Interviewer: The target is the toxin co-regulated pilus biosynthesis protein Q C-terminal domain-containing protein from Burkholderiaceae: MATRVTSHKTDAPDPQSSADTAVSFALVGGQSLETQLSGWAKQAGWAITWNTPDDWVVPHDYAYGTDFQSAVEKVFTQMAEDGADVRADIWKGNHSVVVDKAGVME

The starting binder is a nanobody of 119 residues: EVQLVESGGGLVQPGGSLTLSCAASGSISSYDILAWYRQAPGKKRELVAGISSDGSTTYMDSVKGRFTISRDNAKNSVYLQMNSLRAEDTAVYYCAAMRKRRILFKIYWGQGTLVTVSS

The predicted pose of the binder on its target:
């Protein structure tokens, strides 16, 4: 009988469980990315450190889901695809995001 | 890459007028959008007015008819004429320049100039 490995969801505890309200993370067109991501972090109980002088604006509203970490990952993946010189380091254990210039070819 | 320096902020009475100026260190004609934003204490920075390279303008609803954005490419300058000022217009005003990449705009911020509307 062939053995098939069935994965269970591996889970860390949801870091959002202490929040009163689940929120959808969205970007509003025309507004500072730094400002909006700082707002997301505050709502989610995370800290964000913006270590670059650079900032961006999305051209229209976008929704990124209800999980802070994956929403941030999607935003920075989109920025990398757009050629932006920026990266985010996401430290789940500390609930911290550090945003820097990418600095190195990826 | 561009440096933007705002001036013209100050204290003004309700109903008064003020002109903000923004001097750029480089050609403003190379940017897709020039804009003014503002941030009041305890609030998010918000778009007040924008002007695109083709001259099209946009305004937040609460300033339409009172504020006018303009640009002078020869002087590398952006202006905000503010008329009929109200206490709610009190904020730090930031000049911004935006250049489109593929789908995102990279935005460059000025340092801000304070406008206080108070009797």
């Amino acid at each position: 009988m062939a053995t098939r490995v069935t994965s269970h969801k591996t889970d860390a505890p949801d870091p959002q469980s202490s929040a009163d309200t689940a929120v959808s993370f969205a970007l509003v067109g025309g507004q500072s990315l730094e400002t909006q991501l700082s707002g997301w972090a505050k709502q989610a109980g995370w800290a964000i450190t913006w270590n670059t002088p650079d900032d961006w604006v999305v051209p229209h509203d976008y929704a990124y889901g209800t999980d802070f970490q994956s929403a941030v990952e999607k935003v920075f993946t989109q920025m990398a695809e757009d050629g932006a010189d920026v990266r985010a380091d996401i430290w789940k254990g500390n609930h911290s995001v550090v945003v820097d210039k990418a600095g190195v070819m990826e | 890459e561009v440096q933007l320096v705002e001036s013209g902020g100050g204290l003004v009475q309700p109903g008064g007028s003020l002109t903000l100026s923004c001097a750029a260190s480089g050609s403003i004609s190379s940017y897709d959008i020039l804009a003014w934003y503002r941030q009041a204490p305890g609030k998010k920075r918000e778009l007040v007015a924008g002007i695109s390279s083709d001259g099209s303008t946009t305004y937040m609803d609460s300033v339409k008819g009172r504020f006018t954005i303009s640009r002078d490419n020869a002087k590398n300058s952006v202006y905000l004429q503010m008329n009929s000022l109200r206490a709610e217009d009190t904020a730090v005003y930031y000049c911004a320049a935006m250049r489109k990449r593929r789908i995102l705009f990279k935005i460059y911020w000025g340092q801000g100039t304070l406008v206080t509307v108070s009797s």

Where do they meet?

Designer: Mostly along the binder's CDR3 loop. Binder F105 and I107 pair backbone to backbone with a target strand at V57 and D55, and binder K106 forms a salt bridge with target D54. Binder L104 rests against target V58 and M79, while the backbone of binder residues 102 to 104 hydrogen-bonds to D82 on a target helix. From the framework, Y37 and W109 reach target G30 and D55. Numbering is sequential along each chain, with no antibody scheme.

The structures, like every gain, loss or tie, are computed rather than measured. Each round is compared with the best design so far, the reference.

Interviewer: How does I103H change the binder's affinity for the target?

Designer: It is predicted to raise it. Isoleucine offers only a backbone hydrogen bond to target D82. Histidine keeps that, lies against target Q78 and D82, and hydrogen-bonds to E81. A ring with polar atoms seems to suit this polar face of the helix. I103H joins the reference.

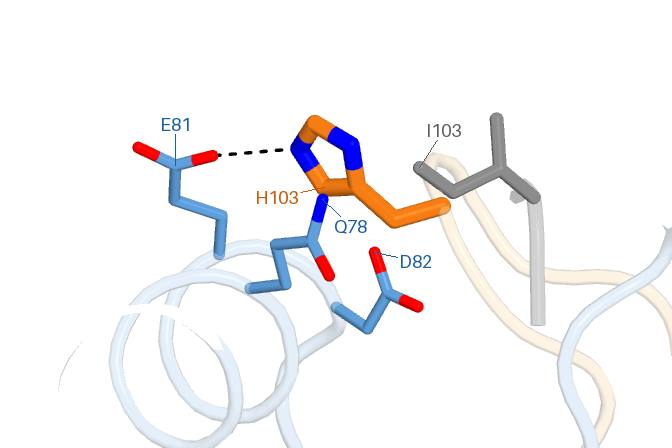
I103H beside target Q78, E81 and D82, with the old side chain gray, the new one orange and target residues blue. Here and below, any dashes link polar atoms that lie close in one sampled model; some don't hold up in repeat predictions, and the text doesn't count them.

Interviewer: Is the I107R variant a weaker or stronger partner?

Designer: Much weaker, by prediction. Arginine keeps the backbone pairing and adds a salt bridge to target D55, but loses isoleucine's contact with target W56. Binder Y37 also loses its bond to target G30. Nonpolar packing may matter more here than an added charge pair.

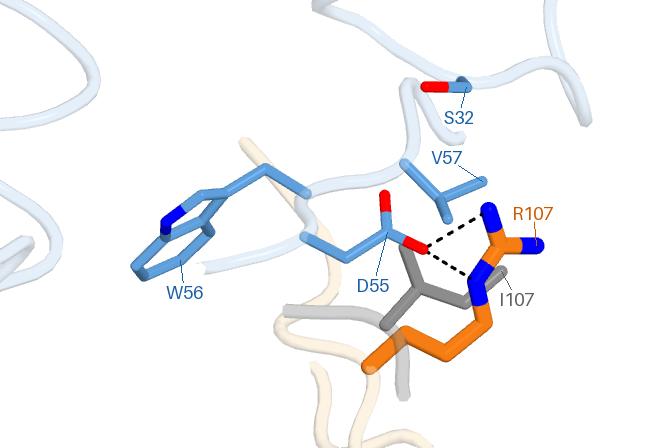
I107R with target S32, D55, W56 and V57.

Interviewer: Might H103D be expected to bind more poorly?

Designer: Yes, far poorer binding is expected. Histidine's helix contacts vanish, and aspartate puts a negative charge beside target D82. Repulsion is a likely cause, and the backbones of binder R102 and L104 let go of D82 too.

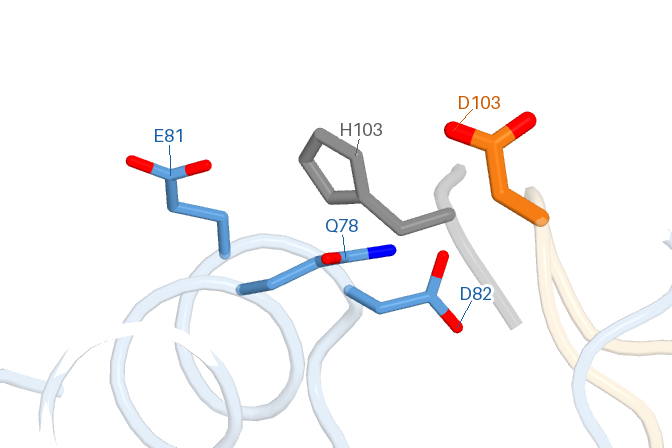
H103D with target Q78, E81 and D82.

Interviewer: Is L104V+F105Y a gain or a loss for binding, in your view?

Designer: A large predicted loss. Valine falls short of target V58, which leucine reaches. Tyrosine keeps the backbone pairing but gives up phenylalanine's packing against target V57 and P59. Both thin the nonpolar contact, so I cannot divide the blame.

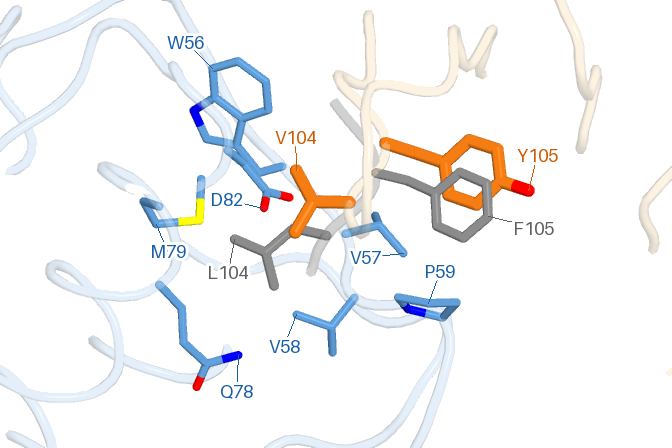
L104V+F105Y with target W56 to P59, Q78, M79 and D82.

Interviewer: What does H103Q do to affinity?

Designer: It is expected to lower it sharply. Glutamine retains the backbone bond to target D82, but neither histidine's packing nor its bond to target E81. Polarity alone appears insufficient, which suggests that the flat ring matters.

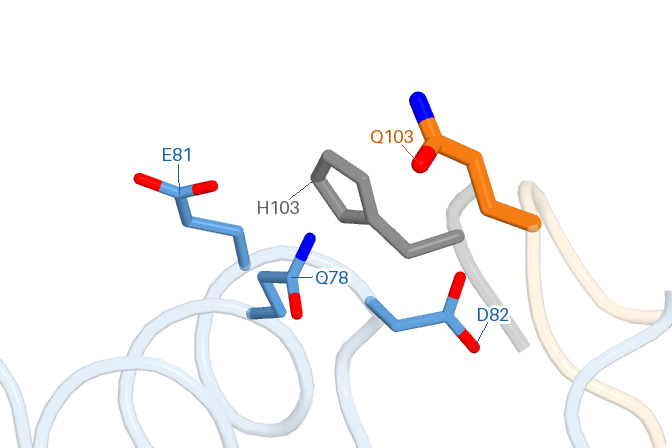
H103Q with target Q78, E81 and D82.

Interviewer: Does R101Y make a weaker or stronger partner?

Designer: Stronger, the prediction says. Arginine leans only on target D82, whereas tyrosine also meets target W56 and A84, a partly nonpolar patch that plausibly suits an aromatic ring. Meanwhile, binder H103 moves its side-chain hydrogen bond from target E81 to D82. The reference now carries R101Y+I103H.

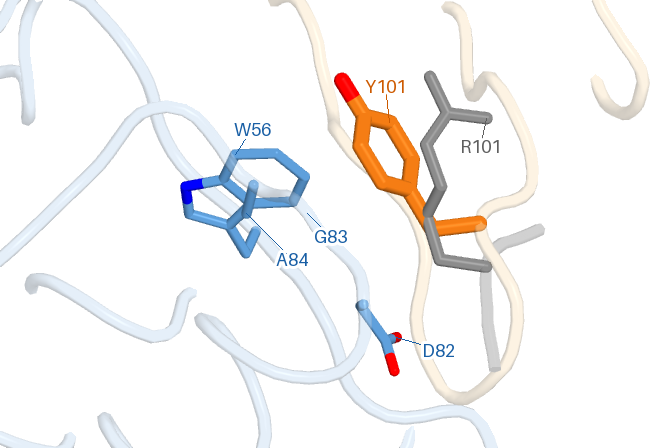
R101Y with target W56, D82, G83 and A84.

Interviewer: Might R102K+I107H bind more poorly?

Designer: Yes, much poorer binding is predicted. In the reference, R102 only grazes target D82, while I107 lies along target D55, W56 and V57. The variant cannot be placed reliably on the target, so there are no new contacts to explain the result or separate the changes.

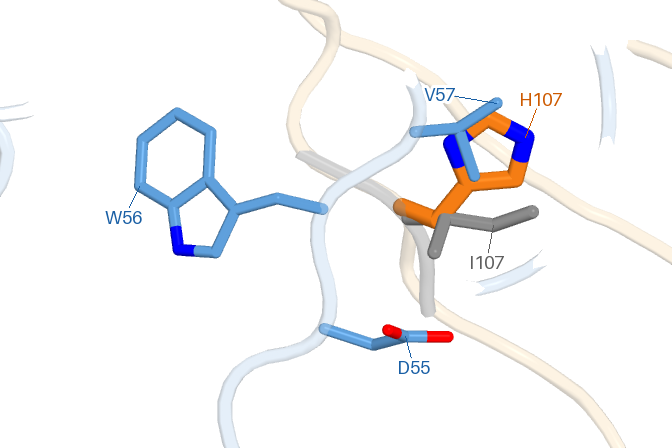
I107H with target D55, W56 and V57.

Interviewer: Would you call S52T a gain or a loss?

Designer: A wash, as computed. This position is in the binder's CDR2, and neither serine nor threonine makes lasting contact with the target, so the extra methyl group presumably has little to affect. The reference keeps serine.

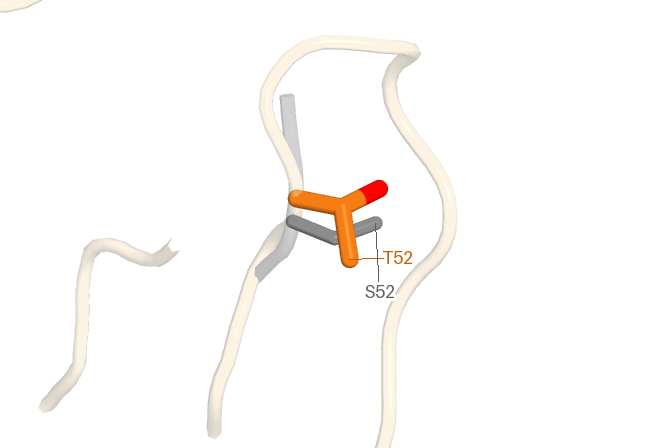
S52T, with no target residue near enough to be drawn.

Interviewer: How does R102K alone change affinity?

Designer: It is predicted to leave it about the same. Lysine preserves the positive charge and makes a backbone bond to target D82, where arginine has only a glancing contact. Arginine stays, but this result points to I107H as the likely trouble in the earlier pair.

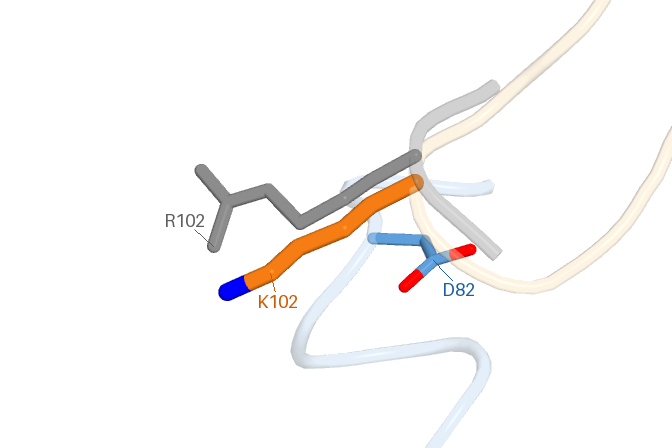
R102K with target D82.

Interviewer: Is H103K a weaker or stronger partner?

Designer: Far weaker, as modelled. Lysine still touches target D82 but lacks histidine's hydrogen bonds to it. Binder L104 loses its backbone bond there too, and binder Y101 loses packing. Opposite charge apparently cannot replace a good fit against this acidic helix.

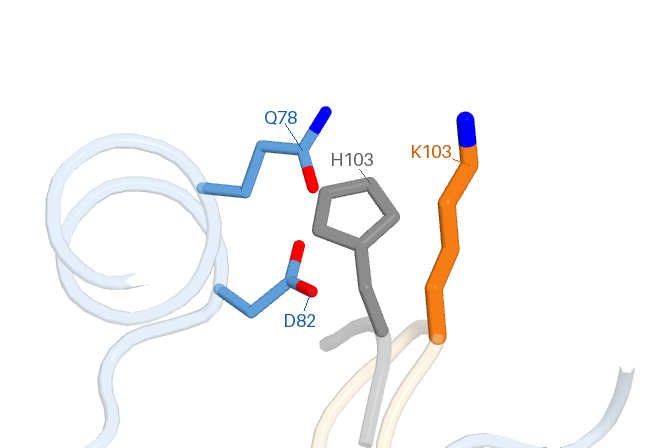
H103K with target Q78 and D82.

Interviewer: Should we expect R102N to bind more poorly?

Designer: Yes, poorer binding is expected. Asparagine engages target D82 more than arginine does, through packing and a hydrogen bond. However, binder Y101 and H103 each give up contact they had with that residue, and binder L104 leaves target V58. Removing a positive charge near the acidic helix may also cost something.

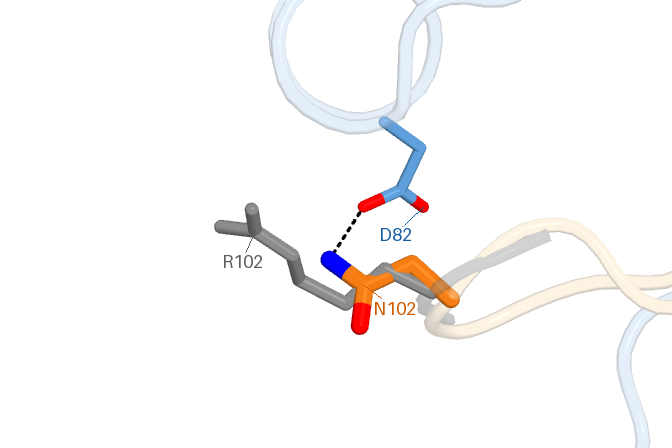
R102N with target D82.

Interviewer: Is R102F a gain or a loss?

Designer: A predicted loss. The position gains a backbone bond to target D82 and nothing else shifts, so the contacts do not explain it. With lysine tolerated and both neutral replacements worse, I infer that positive charge helps at binder position 102.

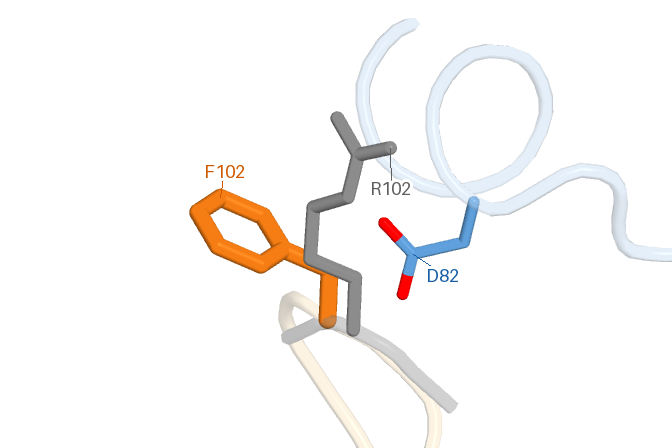
R102F with target D82.

Interviewer: How does K106Y affect affinity?

Designer: Computed affinity falls steeply. Lysine lies against target D54 and W56 and forms a salt bridge with D54, which tyrosine cannot do. The variant has no dependable modelled arrangement, so lost charge and added bulk are only possible causes.

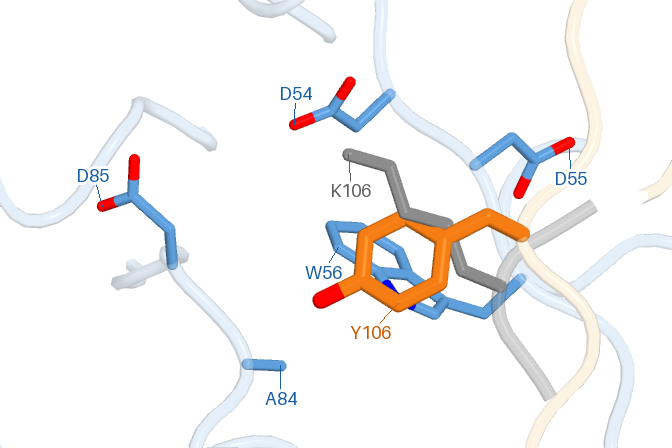
K106Y with target D54, D55, W56, A84 and D85.

Interviewer: And is K106L weaker or stronger?

Designer: Much weaker in the prediction. Leucine preserves the packing against target D54 and W56, but the salt bridge goes, as does binder L104's backbone bond to target D82. Since the local packing survives, lysine's charge looks like the important feature.

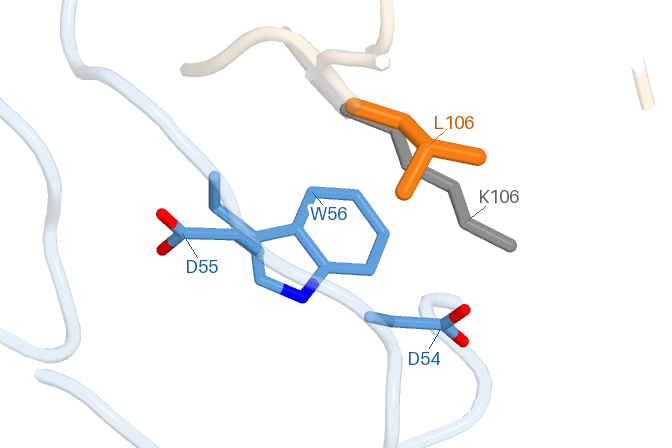
K106L with target D54, D55 and W56.

Interviewer: Might L104M+K106I be a poorer binder?

Designer: Yes, it is expected to be far poorer. The predicted complex is too uncertain to show whether methionine keeps leucine's contacts with target W56, V58 and M79. Losing the bridge to target D54 would fit the other results at binder position 106, but methionine's share is unknown.

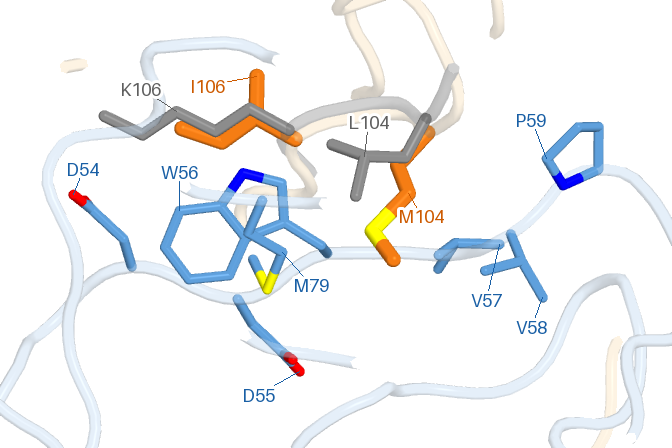
L104M+K106I with target D54 to P59 and M79.

Interviewer: Do you see H103Y+L104F as a gain or a loss?

Designer: A predicted gain. Where histidine engages only target D82, tyrosine spreads across Q78, E81 and D82 and hydrogen-bonds to E81. Phenylalanine keeps leucine's contacts and adds target Q78. Binder R102 gains a salt bridge to target E81, though binder Y101 leaves target W56 and A84. The larger rings may cover the helix better, but neither can be credited alone. Both enter the reference.

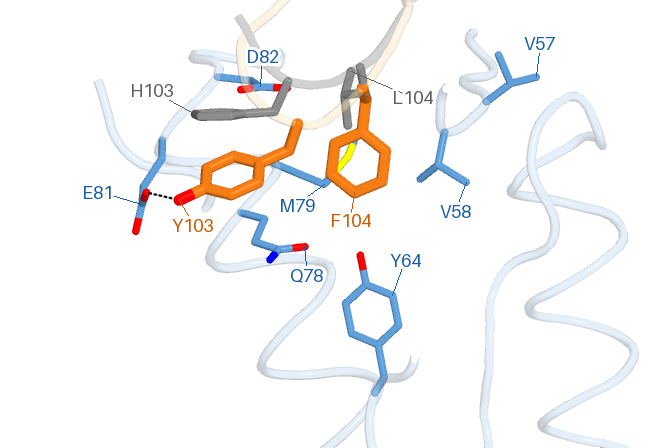
H103Y+L104F with target V57, V58, Y64, Q78, M79, E81 and D82.

Interviewer: How does Y103W+I107A change affinity?

Designer: It is predicted to lower it. Tryptophan holds most of tyrosine's contacts and adds target Y62. Alanine keeps the backbone pairing and touches target W56, but loses isoleucine's packing against target D55 and V57. That loss could outweigh the additions, although this round does not isolate it.

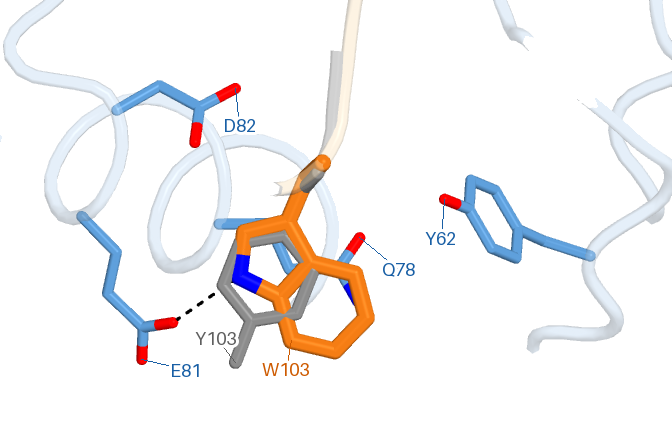
Y103W with target Y62, Q78, E81 and D82.

Interviewer: Is F105L a weaker or stronger partner?

Designer: Apparently neither, by prediction. Like phenylalanine, leucine pairs with the backbone of target V57 and rests on V57 and P59. This patch does not seem to require an aromatic ring. The reference is unchanged.

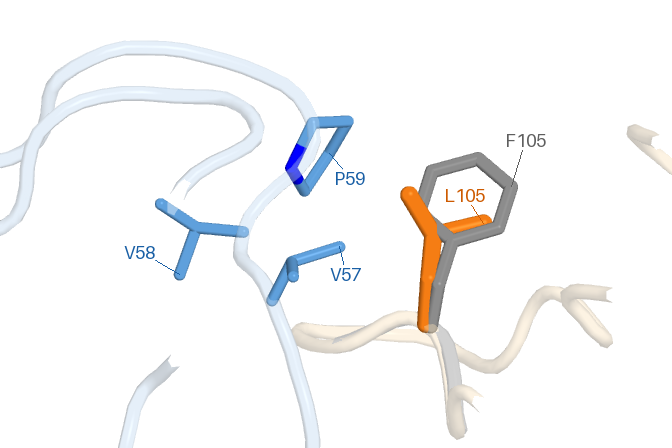
F105L with target V57, V58 and P59.

Interviewer: Might F105M bind more poorly?

Designer: No, similar binding is expected. Methionine, also nonpolar, reproduces phenylalanine's contacts with target V57 and P59. Binder F104 picks up target L27 and V75 while binder R102 loses its bridge to target E81, shifts that may offset each other. Phenylalanine stays.

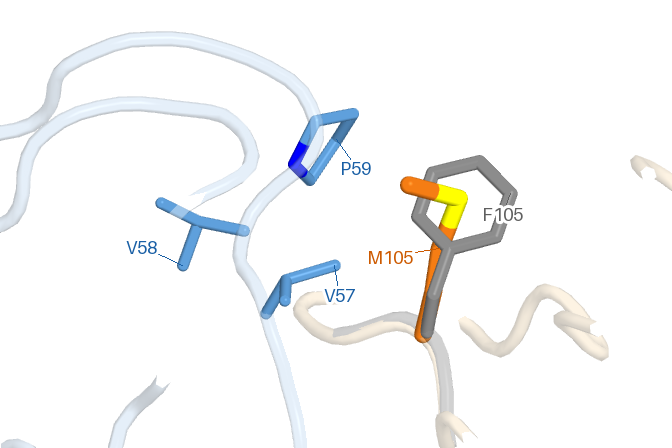
F105M with target V57, V58 and P59.

Interviewer: Which variant ranks highest overall?

Designer: The one carrying R101Y+I103Y+L104F, which is predicted to bind far better than the start and has a confidently modelled interface. Its sequence is: EVQLVESGGGLVQPGGSLTLSCAASGSISSYDILAWYRQAPGKKRELVAGISSDGSTTYMDSVKGRFTISRDNAKNSVYLQMNSLRAEDTAVYYCAAMRKYRYFFKIYWGQGTLVTVSS

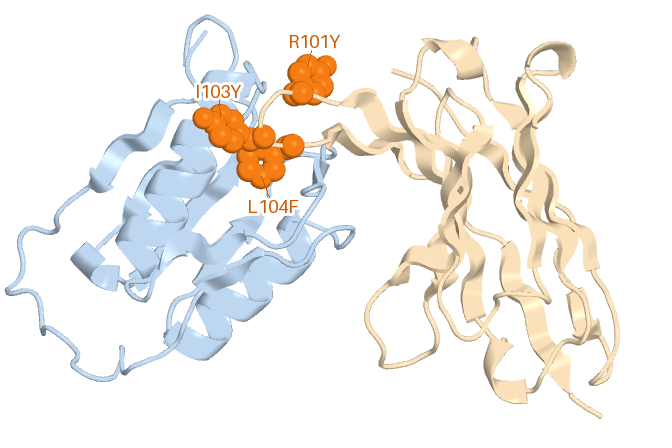
The whole final complex, with the target pale blue, the binder pale orange and the side chains that differ from the start as orange spheres.

Interviewer: What does this target want from a binder?

Designer: The predictions favor a CDR3 that pairs with the target strand at D55 and V57 while offering backbone hydrogen bonds to target D82. On the helix side, they favor tyrosine at binder position 101, a positive charge at 102, and a ring that can hydrogen-bond at 103. Binder position 104 suits a large nonpolar side chain against target W56, V58 and M79, and the best combination is Y103 with F104.

Along the strand, they favor phenylalanine, leucine or methionine at binder position 105, lysine at 106 to meet target D54, and isoleucine at 107 to cover target D55 to V57.

They argue against neutral replacements at binder positions 102 and 106, against aspartate, glutamine or lysine at 103, and against arginine and probably histidine at 107. Shrinking 104 or 107 is suspect too, though that evidence comes from paired changes. Acidic as the site is, positive charge is favored at 102 and 106, while 101, 103 and 107 are predicted to do better with side chains that pack closely against the target.